Substitutions in an antibody Fv against an Otophysi Ig-like domain-containing protein

Target sequence, possibly a single domain of the protein: MKHLLRNLLSFTAVIICSGEESVEQPVRDVTRSEGTSVTLECTYETSSTQPNLFWYIQRSHDFPKYILRRNKYSAGDNGTEFHERMSSAVQSTSVPLSIQKLSVRDSAVYYCALSS

Starting Fv: VH: DVQLQESGPSLVKPSQTLSLTCSVTGDSISGLVWSWIRKFPGNRLEYMGYVMFFTFKHYNPSLKSRISITRDTSKNQYYLDLNSVTTEDTATYYCANPELGYWGQGTLVTVSA VL: DIVLTQSPATLSVTPGNSVSLSCRASQSVGGIIHWYQQKSHESPRLLIKFMGTKQSGIPSRFSGSGSGTDFTLSINSVETEDFGMYFCQQEHQGNMTFGGGTKLEIK

Predicted structure:
């Protein structure tokens, strides 16, 4: 039997999808037990009235993959890495990603990005 | 709604470079994952590679020495370049975001002397 | 590299009957198996992701299951609109591969 892996949510690449916009995701190493929950923070600043916020996952020795897109005017979109234990909604200056019932597969680096 | 349209030559000679364009309307290509997938005669599919936000790209290892996928966000287009083609590269080429169900109609490219 | 072997290559069925389509991986893929349908003259359509998660708008007669290296797409009571090609796809270390496909056709 494999041992329980800790979820490692390690660092922020500040990814600016537009030259007039910024996103900040604090670098954090977060360790959680399988079956618990986590909320990953992302703050943003934009002049757009209809910003799109994106979350991505990069597992160890893998390439980044798309989780979801959120905005204020629609339900957004969910990629193949999205699962029902995840939730995210755009707030005035942030777009947190919450993950319930953590599993080994959730252990990864997470990126937040902004596009207008 | 989002629409994808492949464009480029339908006939390419062996040893040349196959260059295709995907034009996307109805959404910005920034921030999403954009793929090239091809279907060979005999109905076999091959995932060729993708680009996503800014600098991230992934190529099928069997093609890595020959493939380049790029994008131009100002034109809302992304591109496939496949170098040194042979007749085995004859296929229908799709641009796609398969996770969101966005596919082009496909374009048949024949590699023939 | 991971090879996905789909069997049978062609499956003939009378509408109303149930079928199972097999996808076998050359090594464990950790449940990262997706299923696509491609009807004649159409682009592929995602049916199921992560072995068993049915996508929005996919009829209840479709289901996916499996473990380890053996995965199955089941269609309970096949309808005439279900005929076409079915592909499994895996992802391992960023590398994505498709199986060779199963053609579902009318008997």
């Amino acid at each position: 039997m494999k041992h329980l892996l800790r979820n490692l949510l390690s660092f922020t690449a500040v990814i600016i999808c537009s030259g007039e916009e910024s996103v900040e995701q604090p670098v954090r190493d977060v360790t959680r037990s399988e079956g618990t929950s986590v909320t990953l923070e992302c703050t943003y600043e934009t002049s757009s009235t209809q910003p799109n916020l994106f979350w991505y996952i990069q597992r160890s020795h893998d390439f980044p993959k798309y989780i979801l897109r959120r905005n204020k005017y629609s339900a957004g979109d969910n990629g193949t890495e999205f699962h029902e234990r995840m939730s995210s909604a755009v707030q005035s200056t942030s777009v947190p990603l919450s993950i319930q019932k953590l599993s080994v597969r959730d252990s990864a680096v997470y990126y937040c990005a902004l596009s207008s | 709604d989002v629409q994808l349209q492949e464009s480029g030559p339908s006939l390419v000679k062996p040893s040349q470079t196959l260059s295709l364009t995907c034009s996307v309307t109805g959404d910005s290509i920034s921030g999403l994952v954009w793929s090239w997938i091809r279907k060979f005669p005999g109905n076999r599919l091959e995932y060729m590679g993708y680009v996503m936000f800014f600098t991230f790209k992934h190529y099928n290892p069997s093609l890595k020495s020959r493939i380049s996928i790029t994008r131009d966000t100002s034109k809302n287009q992304y591109y496939l370049d496949l170098n040194s083609v042979t007749t085995e590269d004859t296929a229908t080429y799709y641009c796609a975001n398969p996770e969101l169900g966005y596919w082009g109609q496909g374009t048949l490219v024949t590699v023939s002397a | 590299d991971i090879v996905l072997t789909q069997s049978p290559a062609t499956l003939s069925v009378t509408p109303g009957n149930s079928v199972s389509l097999s996808c076998r991986a050359s090594q464990s893929v950790g449940g990262i198996i997706h299923w696509y349908q491609q009807k004649s003259h159409e682009s592929p359509r995602l049916l199921i992701k992560f072995m068993g998660t049915k996508q929005s708008g996919i009829p209840s007669r479709f289901s996916g299951s499996g473990s380890g290296t053996d995965f199955t797409l089941s269609i309970n009571s096949v309808e005439t609109e279900d005929f076409g090609m079915y592909f499994c796809q895996q992802e391992h270390q960023g590398n994505m591969t498709f199986g060779g496909g199963t053609k579902l056709e009318i008997k």

Numbering is sequential along each chain, and binder residues are marked VH or VL. Nothing here was measured: the structures were predicted, and every outcome was inferred from them.

The site combined a largely aromatic strand surface with neighbouring polar loops. On the strands, VH Leu32 lay against target Phe54, Tyr66 and Arg69, VH Met52 and Phe53 met target Tyr56, and VH Asp27 formed a salt bridge with target Arg69. In the loops, VH Glu99 hydrogen-bonded to target Thr80, which VL Phe50 also touched, and VH Phe56 rested on target Pro64. The starting Fv was the first baseline, the best design so far against which a variant was compared.

Variant 1. VH Met52→Phe + VH Phe56→Ile + VH Leu100→Phe ranked lower than the baseline. VH Met52 had packed against target Tyr56, Pro64 and Lys65, VH Phe56 against target Pro64, and VH Leu100 against target Asp77. The variant could not be placed reliably. Every replacement was nonpolar, suggesting that shape mattered at one or more of these positions.

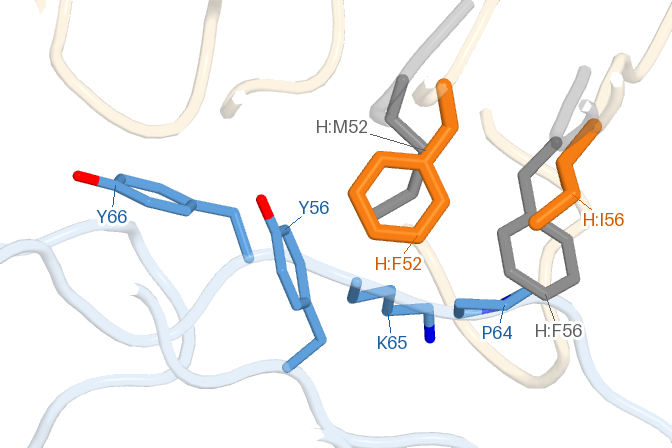
VH Met52→Phe and VH Phe56→Ile overlaid on the earlier pose, with old side chains gray, new ones orange, and target Tyr56, Pro64, Lys65 and Tyr66 blue. These views use one predicted model apiece and draw its polar contacts as dashes; the text goes by what most predictions agree on, which may be fewer bonds.

Variant 2. With VH Asp27→Glu + VH Ser30→Lys + VH Gly31→Arg, predicted affinity fell sharply. Originally, VH Asp27 paired with target Arg69, VH Ser30 grazed target Phe54 and Ser115, and the VH Gly31 backbone hydrogen-bonded to target Tyr56. No dependable pose emerged. Long, positive side chains may have suited this aromatic patch poorly, especially near target Arg69.

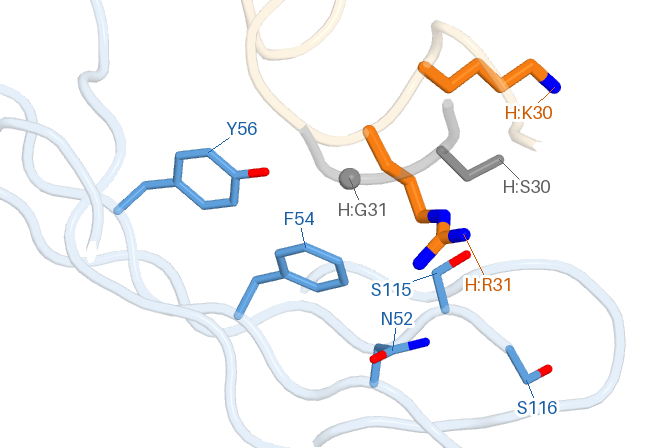
VH Gly31→Arg and VH Ser30→Lys beside target Asn52, Phe54, Tyr56 and Ser115.

Variant 3. VH Tyr102→Val was predicted to be deleterious. The tyrosine had only brushed target Asp77, and the variant's placement was uncertain, so the contacts did not explain the loss.

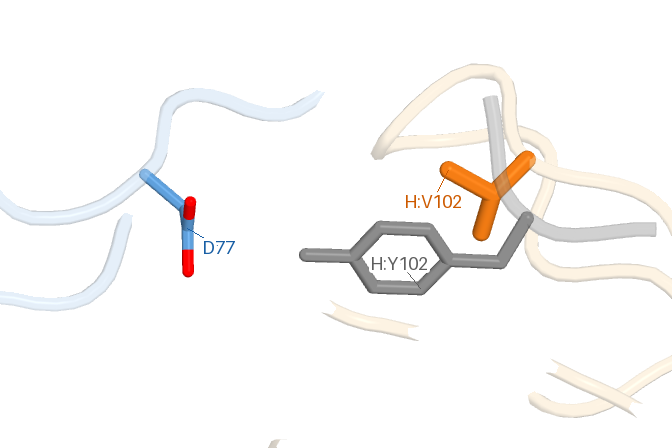
VH Tyr102→Val on the earlier pose, near target Asp77.

Variant 4. VL Glu91→Gln + VL Gly94→Pro scored below the baseline. VL Glu91 had formed a salt bridge with target Lys65, while lying near the like-charged target Glu81, and the VL Gly94 backbone had hydrogen-bonded to target Asp62. Glutamine has no charge and proline no backbone NH, so either interaction could have suffered, though there was no reliable pose to check.

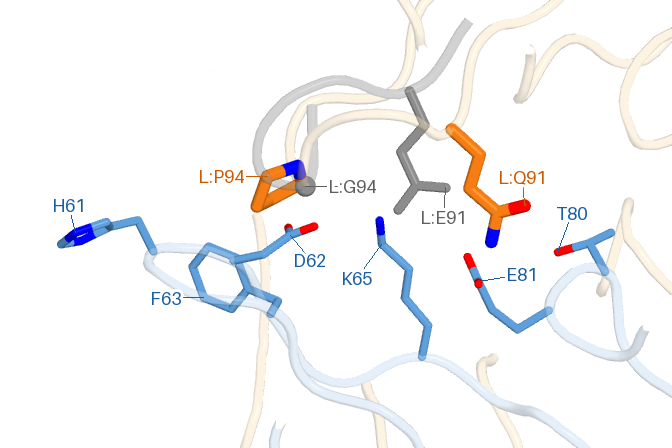
VL Glu91→Gln and VL Gly94→Pro on the earlier pose, with target Asp62, Phe63, Lys65 and Glu81.

Variant 5. VH Leu100→Val + VH Tyr102→His + VL Glu91→Gln ranked lower. The replaced VH residues had both bordered target Asp77, and VL Glu91 had paired with target Lys65. The new contacts were unresolved. Valine's shorter reach or the missing charge might have contributed, but the effects could not be separated.

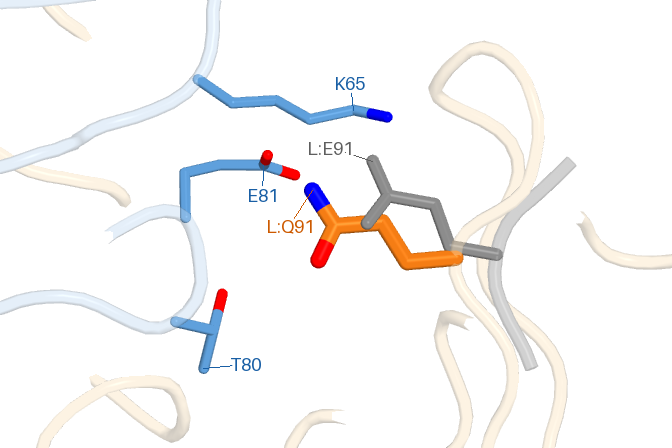
VL Glu91→Gln on the earlier pose, among target Lys65, Thr80 and Glu81.

Variant 6. VH Phe56→Arg scored far below the baseline. The phenyl ring had rested on target Pro64, a commonly favourable pairing of aromatic and proline rings. The variant gave no trustworthy pose, but a flexible, charged side chain was probably a poor substitute for that flat surface.

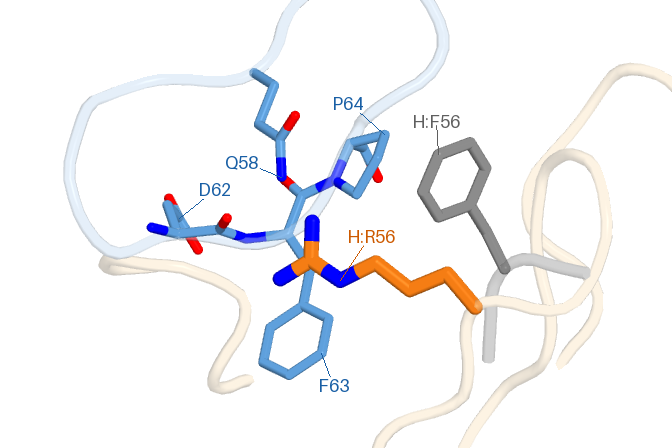
VH Phe56→Arg on the earlier pose, near target Gln58, Asp62, Phe63 and Pro64.

Variant 7. VH Gly31→Glu was predicted to be strongly deleterious. Glycine had bonded to target Tyr56 through its backbone, and the glutamate's contacts could not be established. Burying a carboxylate beside aromatic rings would carry a desolvation cost, which may explain the result.

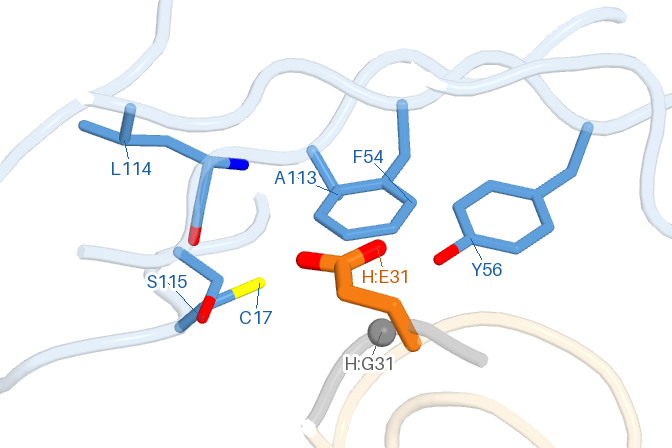
VH Gly31→Glu on the earlier pose, with target Phe54, Tyr56, Ala113 and Leu114.

Variant 8. For VH Gly31→Gln + VH Glu99→Ser, predicted affinity fell steeply. VH Gly31 had bonded to target Tyr56, while VH Glu99 had lain along target Gly79 and Thr80, hydrogen-bonding to the threonine's backbone and side chain. The complex was not confidently modelled. Serine may have been too short for those bonds, and glutamine too polar for its surroundings.

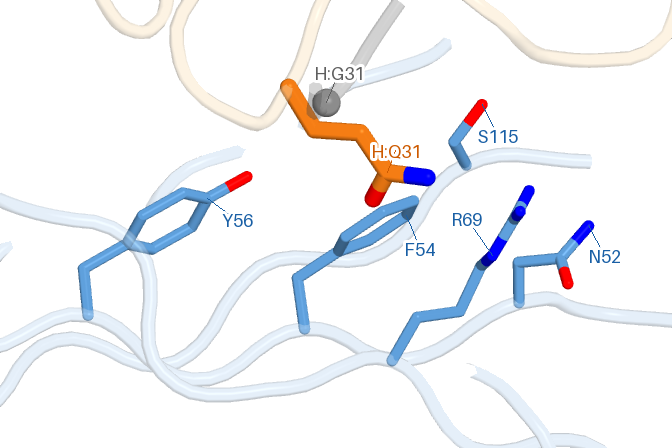
VH Gly31→Gln on the earlier pose, near target Phe54, Tyr56, Arg69 and Ser115.

Variant 9. VH Ser28→Val + VH Val33→Leu + VL Lys49→Met ranked below the baseline. VH Ser28 had made no consistent contact, VH Val33 had packed against target Tyr66, and the framework residue VL Lys49 had skimmed target Gly79. Without a dependable new pose, the cause remained unclear.

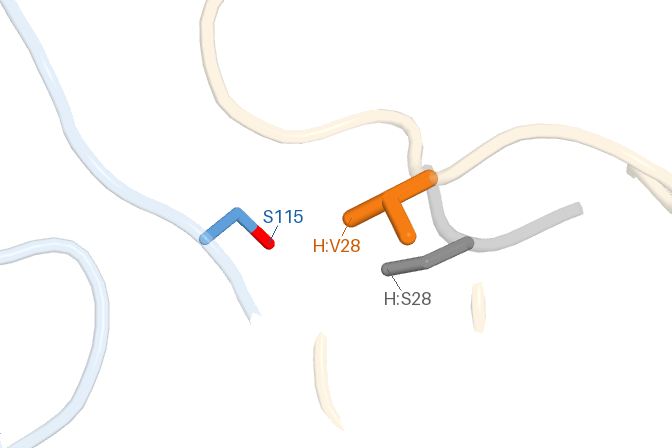
VH Ser28→Val on the earlier pose, beside target Ser115.

Variant 10. With VH Gly31→Ile + VH Val33→Gly + VL His92→Arg, predicted affinity rose, and all three substitutions entered the baseline. VH Ile31 kept the backbone bond to target Tyr56 and added packing against target Phe54 and Ala113. VH Gly33 gave up valine's contact with target Tyr66 and only grazed target Tyr56. VL Arg92 brushed target Lys65, where histidine had had no steady partner. The pose also shifted: VH Phe53 reached target Pro64, VH Glu99 met target Tyr66, and VL Lys49 hydrogen-bonded to the backbone of target Asn78. Isoleucine's cover of a nonpolar patch was a plausible contributor, although it was not tested alone.

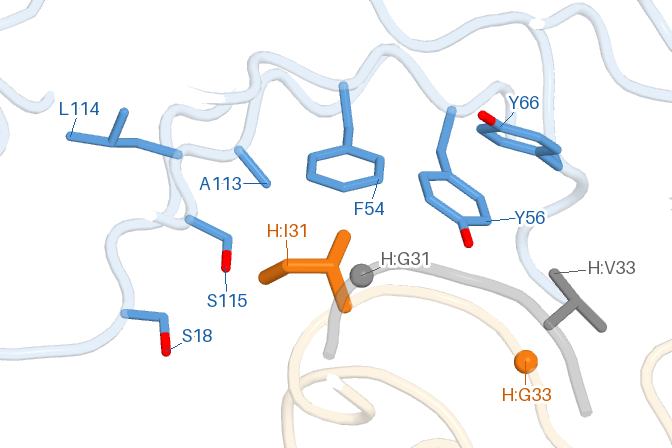
VH Gly31→Ile and VH Val33→Gly with target Phe54, Tyr56, Tyr66 and Ala113.

Variant 11. VL Phe50→Asn scored above the baseline and was carried forward. Phenylalanine had simply packed against target Thr80, whereas asparagine kept that contact and hydrogen-bonded to the threonine's backbone. Loops often leave backbone groups available for bonding, which probably favoured the small amide over a ring.

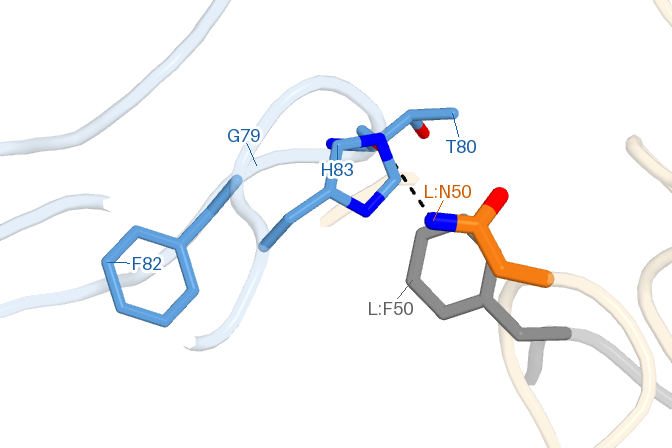
VL Phe50→Asn beside target Gly79, Thr80, Phe82 and His83.

Variant 12. VH Asp27→Tyr + VH Phe54→Trp + VH Tyr102→Lys ranked far lower. In the baseline, VH Asp27 paired with target Arg69, VH Phe54 lay against target Ile15, and VH Tyr102 lightly touched target Arg69 and Asp77. The variant's pose was unreliable. Removing an acid and adding a lysine near target Arg69 may have been unfavourable, as may the bulk of tryptophan.

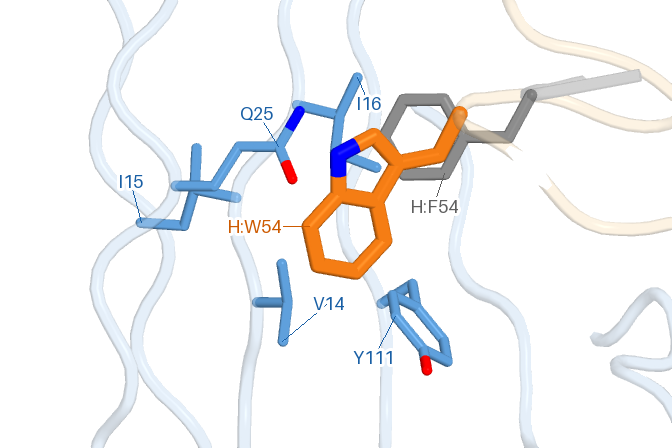
VH Phe54→Trp with target Val14, Ile15, Ile16 and Tyr111.

Variant 13. VH Ser28→Arg + VL Lys49→Tyr was predicted to be strongly deleterious. VH position 28 grazed target Ser115 both before and after. VL Tyr49 packed against target Thr80 in place of lysine's bond to the target Asn78 backbone, and that threonine lost its packing with VL Asn50 and its hydrogen bond with VL Glu91. The ring may have displaced these neighbours. New contacts with target Gln58, Arg69 and Asp62 did not compensate.

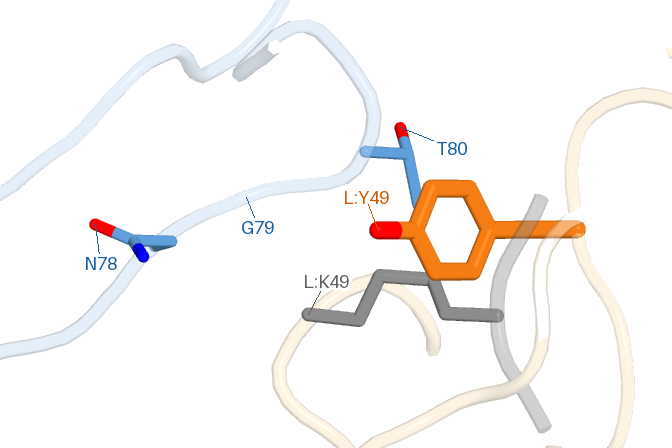
VL Lys49→Tyr near target Asn78, Gly79 and Thr80.

Variant 14. After VH Asp27→Glu + VH Leu32→Gly, predicted affinity fell. VH Glu27 hydrogen-bonded to target Ser115 instead of pairing with target Arg69, so keeping the charge did not keep the salt bridge. VH Gly32 lost leucine's packing against target Phe54 and Tyr66 and took over the backbone bond to target Tyr56 from VH Ile31. Elsewhere, contacts formed with target Ser115, Tyr111 and Gln58, while VH Glu99 left target Gly79 and VH Leu100 left target Asp77. The losses apparently outweighed the gains.

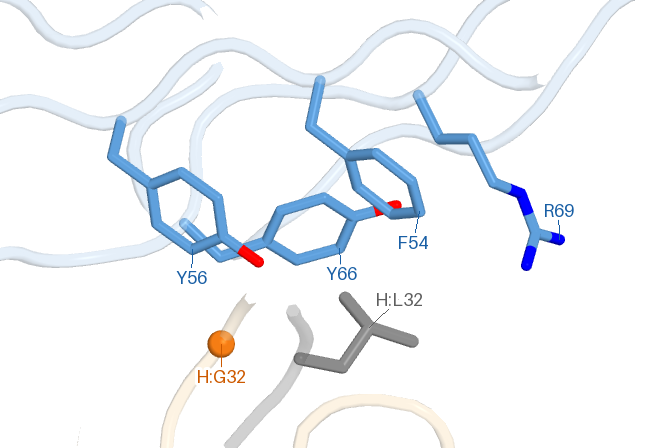
VH Leu32→Gly with target Phe54, Tyr56, Tyr66 and Arg69.

Variant 15. VL Lys49→Tyr + VL Glu91→Ser scored below the baseline. Tyrosine again traded the bond to target Asn78 for packing against target Thr80. VL Ser91 bonded through its backbone to target Lys65, replacing glutamate's packing and hydrogen bond with target Thr80. Poorer hydrogen bonding to this loop was a possible cause.

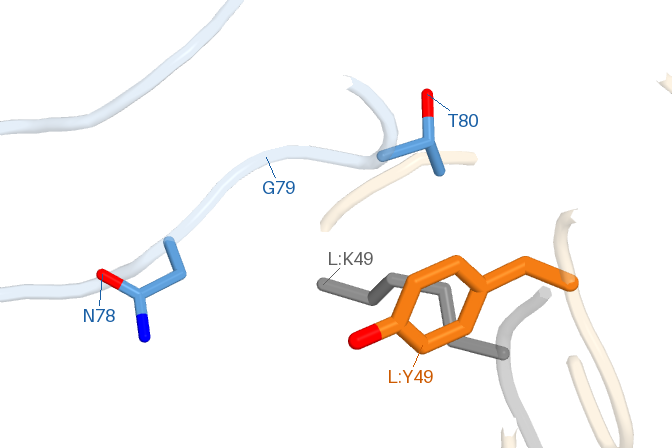
VL Lys49→Tyr alongside target Asn78, Gly79 and Thr80.

Variant 16. VL Glu91→Gln + VL Gly94→Pro was predicted to be beneficial and joined the baseline. VL Gln91 retained the hydrogen bond to target Thr80, though not the packing. VL Pro94 lay against target Phe63, whereas glycine had only skimmed target Asp62 and Lys65. VL Arg92 came close to the like-charged target Lys65. The same pair had ranked lower in variant 4, when the replaced residues held a salt bridge to target Lys65 and a bond to target Asp62. Both interactions were already gone here, which may have made the exchange less costly.

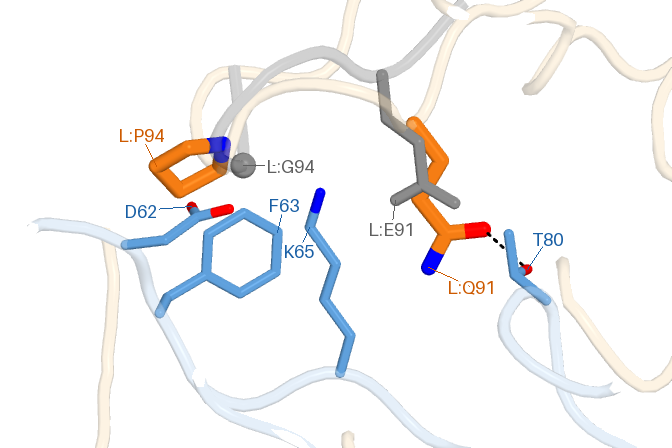
VL Glu91→Gln and VL Gly94→Pro with target Asp62, Phe63, Lys65 and Thr80.

Variant 17. VH Ile31→Gly + VH Phe56→Ser + VL Asn50→Phe ranked far lower. It removed the side chains that had covered target Phe54, Ala113 and Pro64, along with the amide bonded to the target Thr80 backbone. No reliable pose was obtained, but the result agreed with variants 6, 10 and 11.

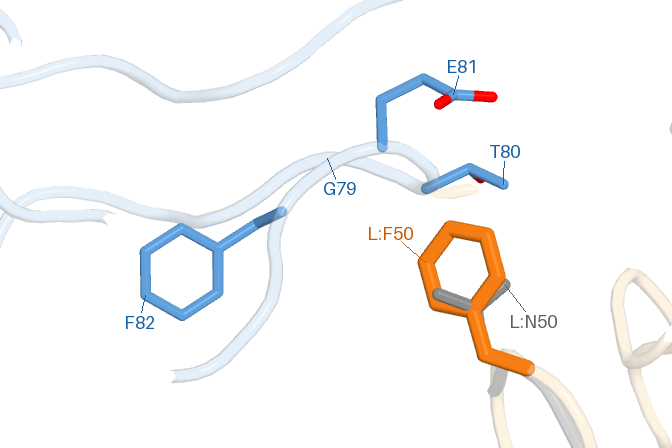
VL Asn50→Phe on the earlier pose, near target Gly79, Thr80, Glu81 and Phe82.

The best design was variant 16, which ranked far higher than the start and had a confidently predicted interface. It carried VH Gly31→Ile + VH Val33→Gly + VL Phe50→Asn + VL Glu91→Gln + VL His92→Arg + VL Gly94→Pro.

Final Fv: VH: DVQLQESGPSLVKPSQTLSLTCSVTGDSISILGWSWIRKFPGNRLEYMGYVMFFTFKHYNPSLKSRISITRDTSKNQYYLDLNSVTTEDTATYYCANPELGYWGQGTLVTVSA VL: DIVLTQSPATLSVTPGNSVSLSCRASQSVGGIIHWYQQKSHESPRLLIKNMGTKQSGIPSRFSGSGSGTDFTLSINSVETEDFGMYFCQQQRQPNMTFGGGTKLEIK

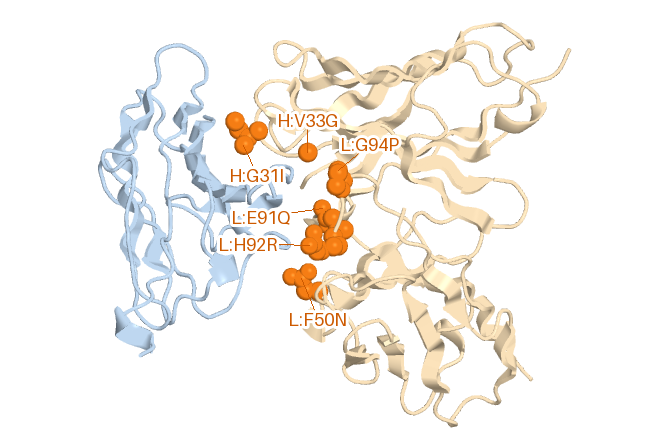
The whole final complex, with the target pale blue, the binder pale orange, and side chains that differ from the start as orange spheres.

The predictions favoured nonpolar cover for the target's strands and the adjoining proline. VH Ile31 and Leu32 covered target Phe54, Ala113 and Tyr66, while VH Met52, Phe53, Phe54 and Phe56 spanned target Ile16, Tyr56, Pro64 and Tyr111. VH Leu100 met target Tyr66 and Asp77, VL Pro94 met target Phe63, and the short acid VH Asp27 paired with target Arg69. The target loop from Asn78 to Thr80 was best served by hydrogen-bonding side chains: VH Glu99, VL Lys49, VL Asn50 and VL Gln91.

Single substitutions gave the clearest guidance, favouring asparagine over phenylalanine at VL 50 and disfavouring glutamate at VH 31, arginine at VH 56 and valine at VH 102. Combined substitutions argued more tentatively against other long polar side chains at VH 31, a ring at VL 49, replacing VH Asp27, or shortening VH Leu32 or VH Glu99. At VL 91 and 94, the predictions favoured glutamine and proline together only after the surrounding interface had changed.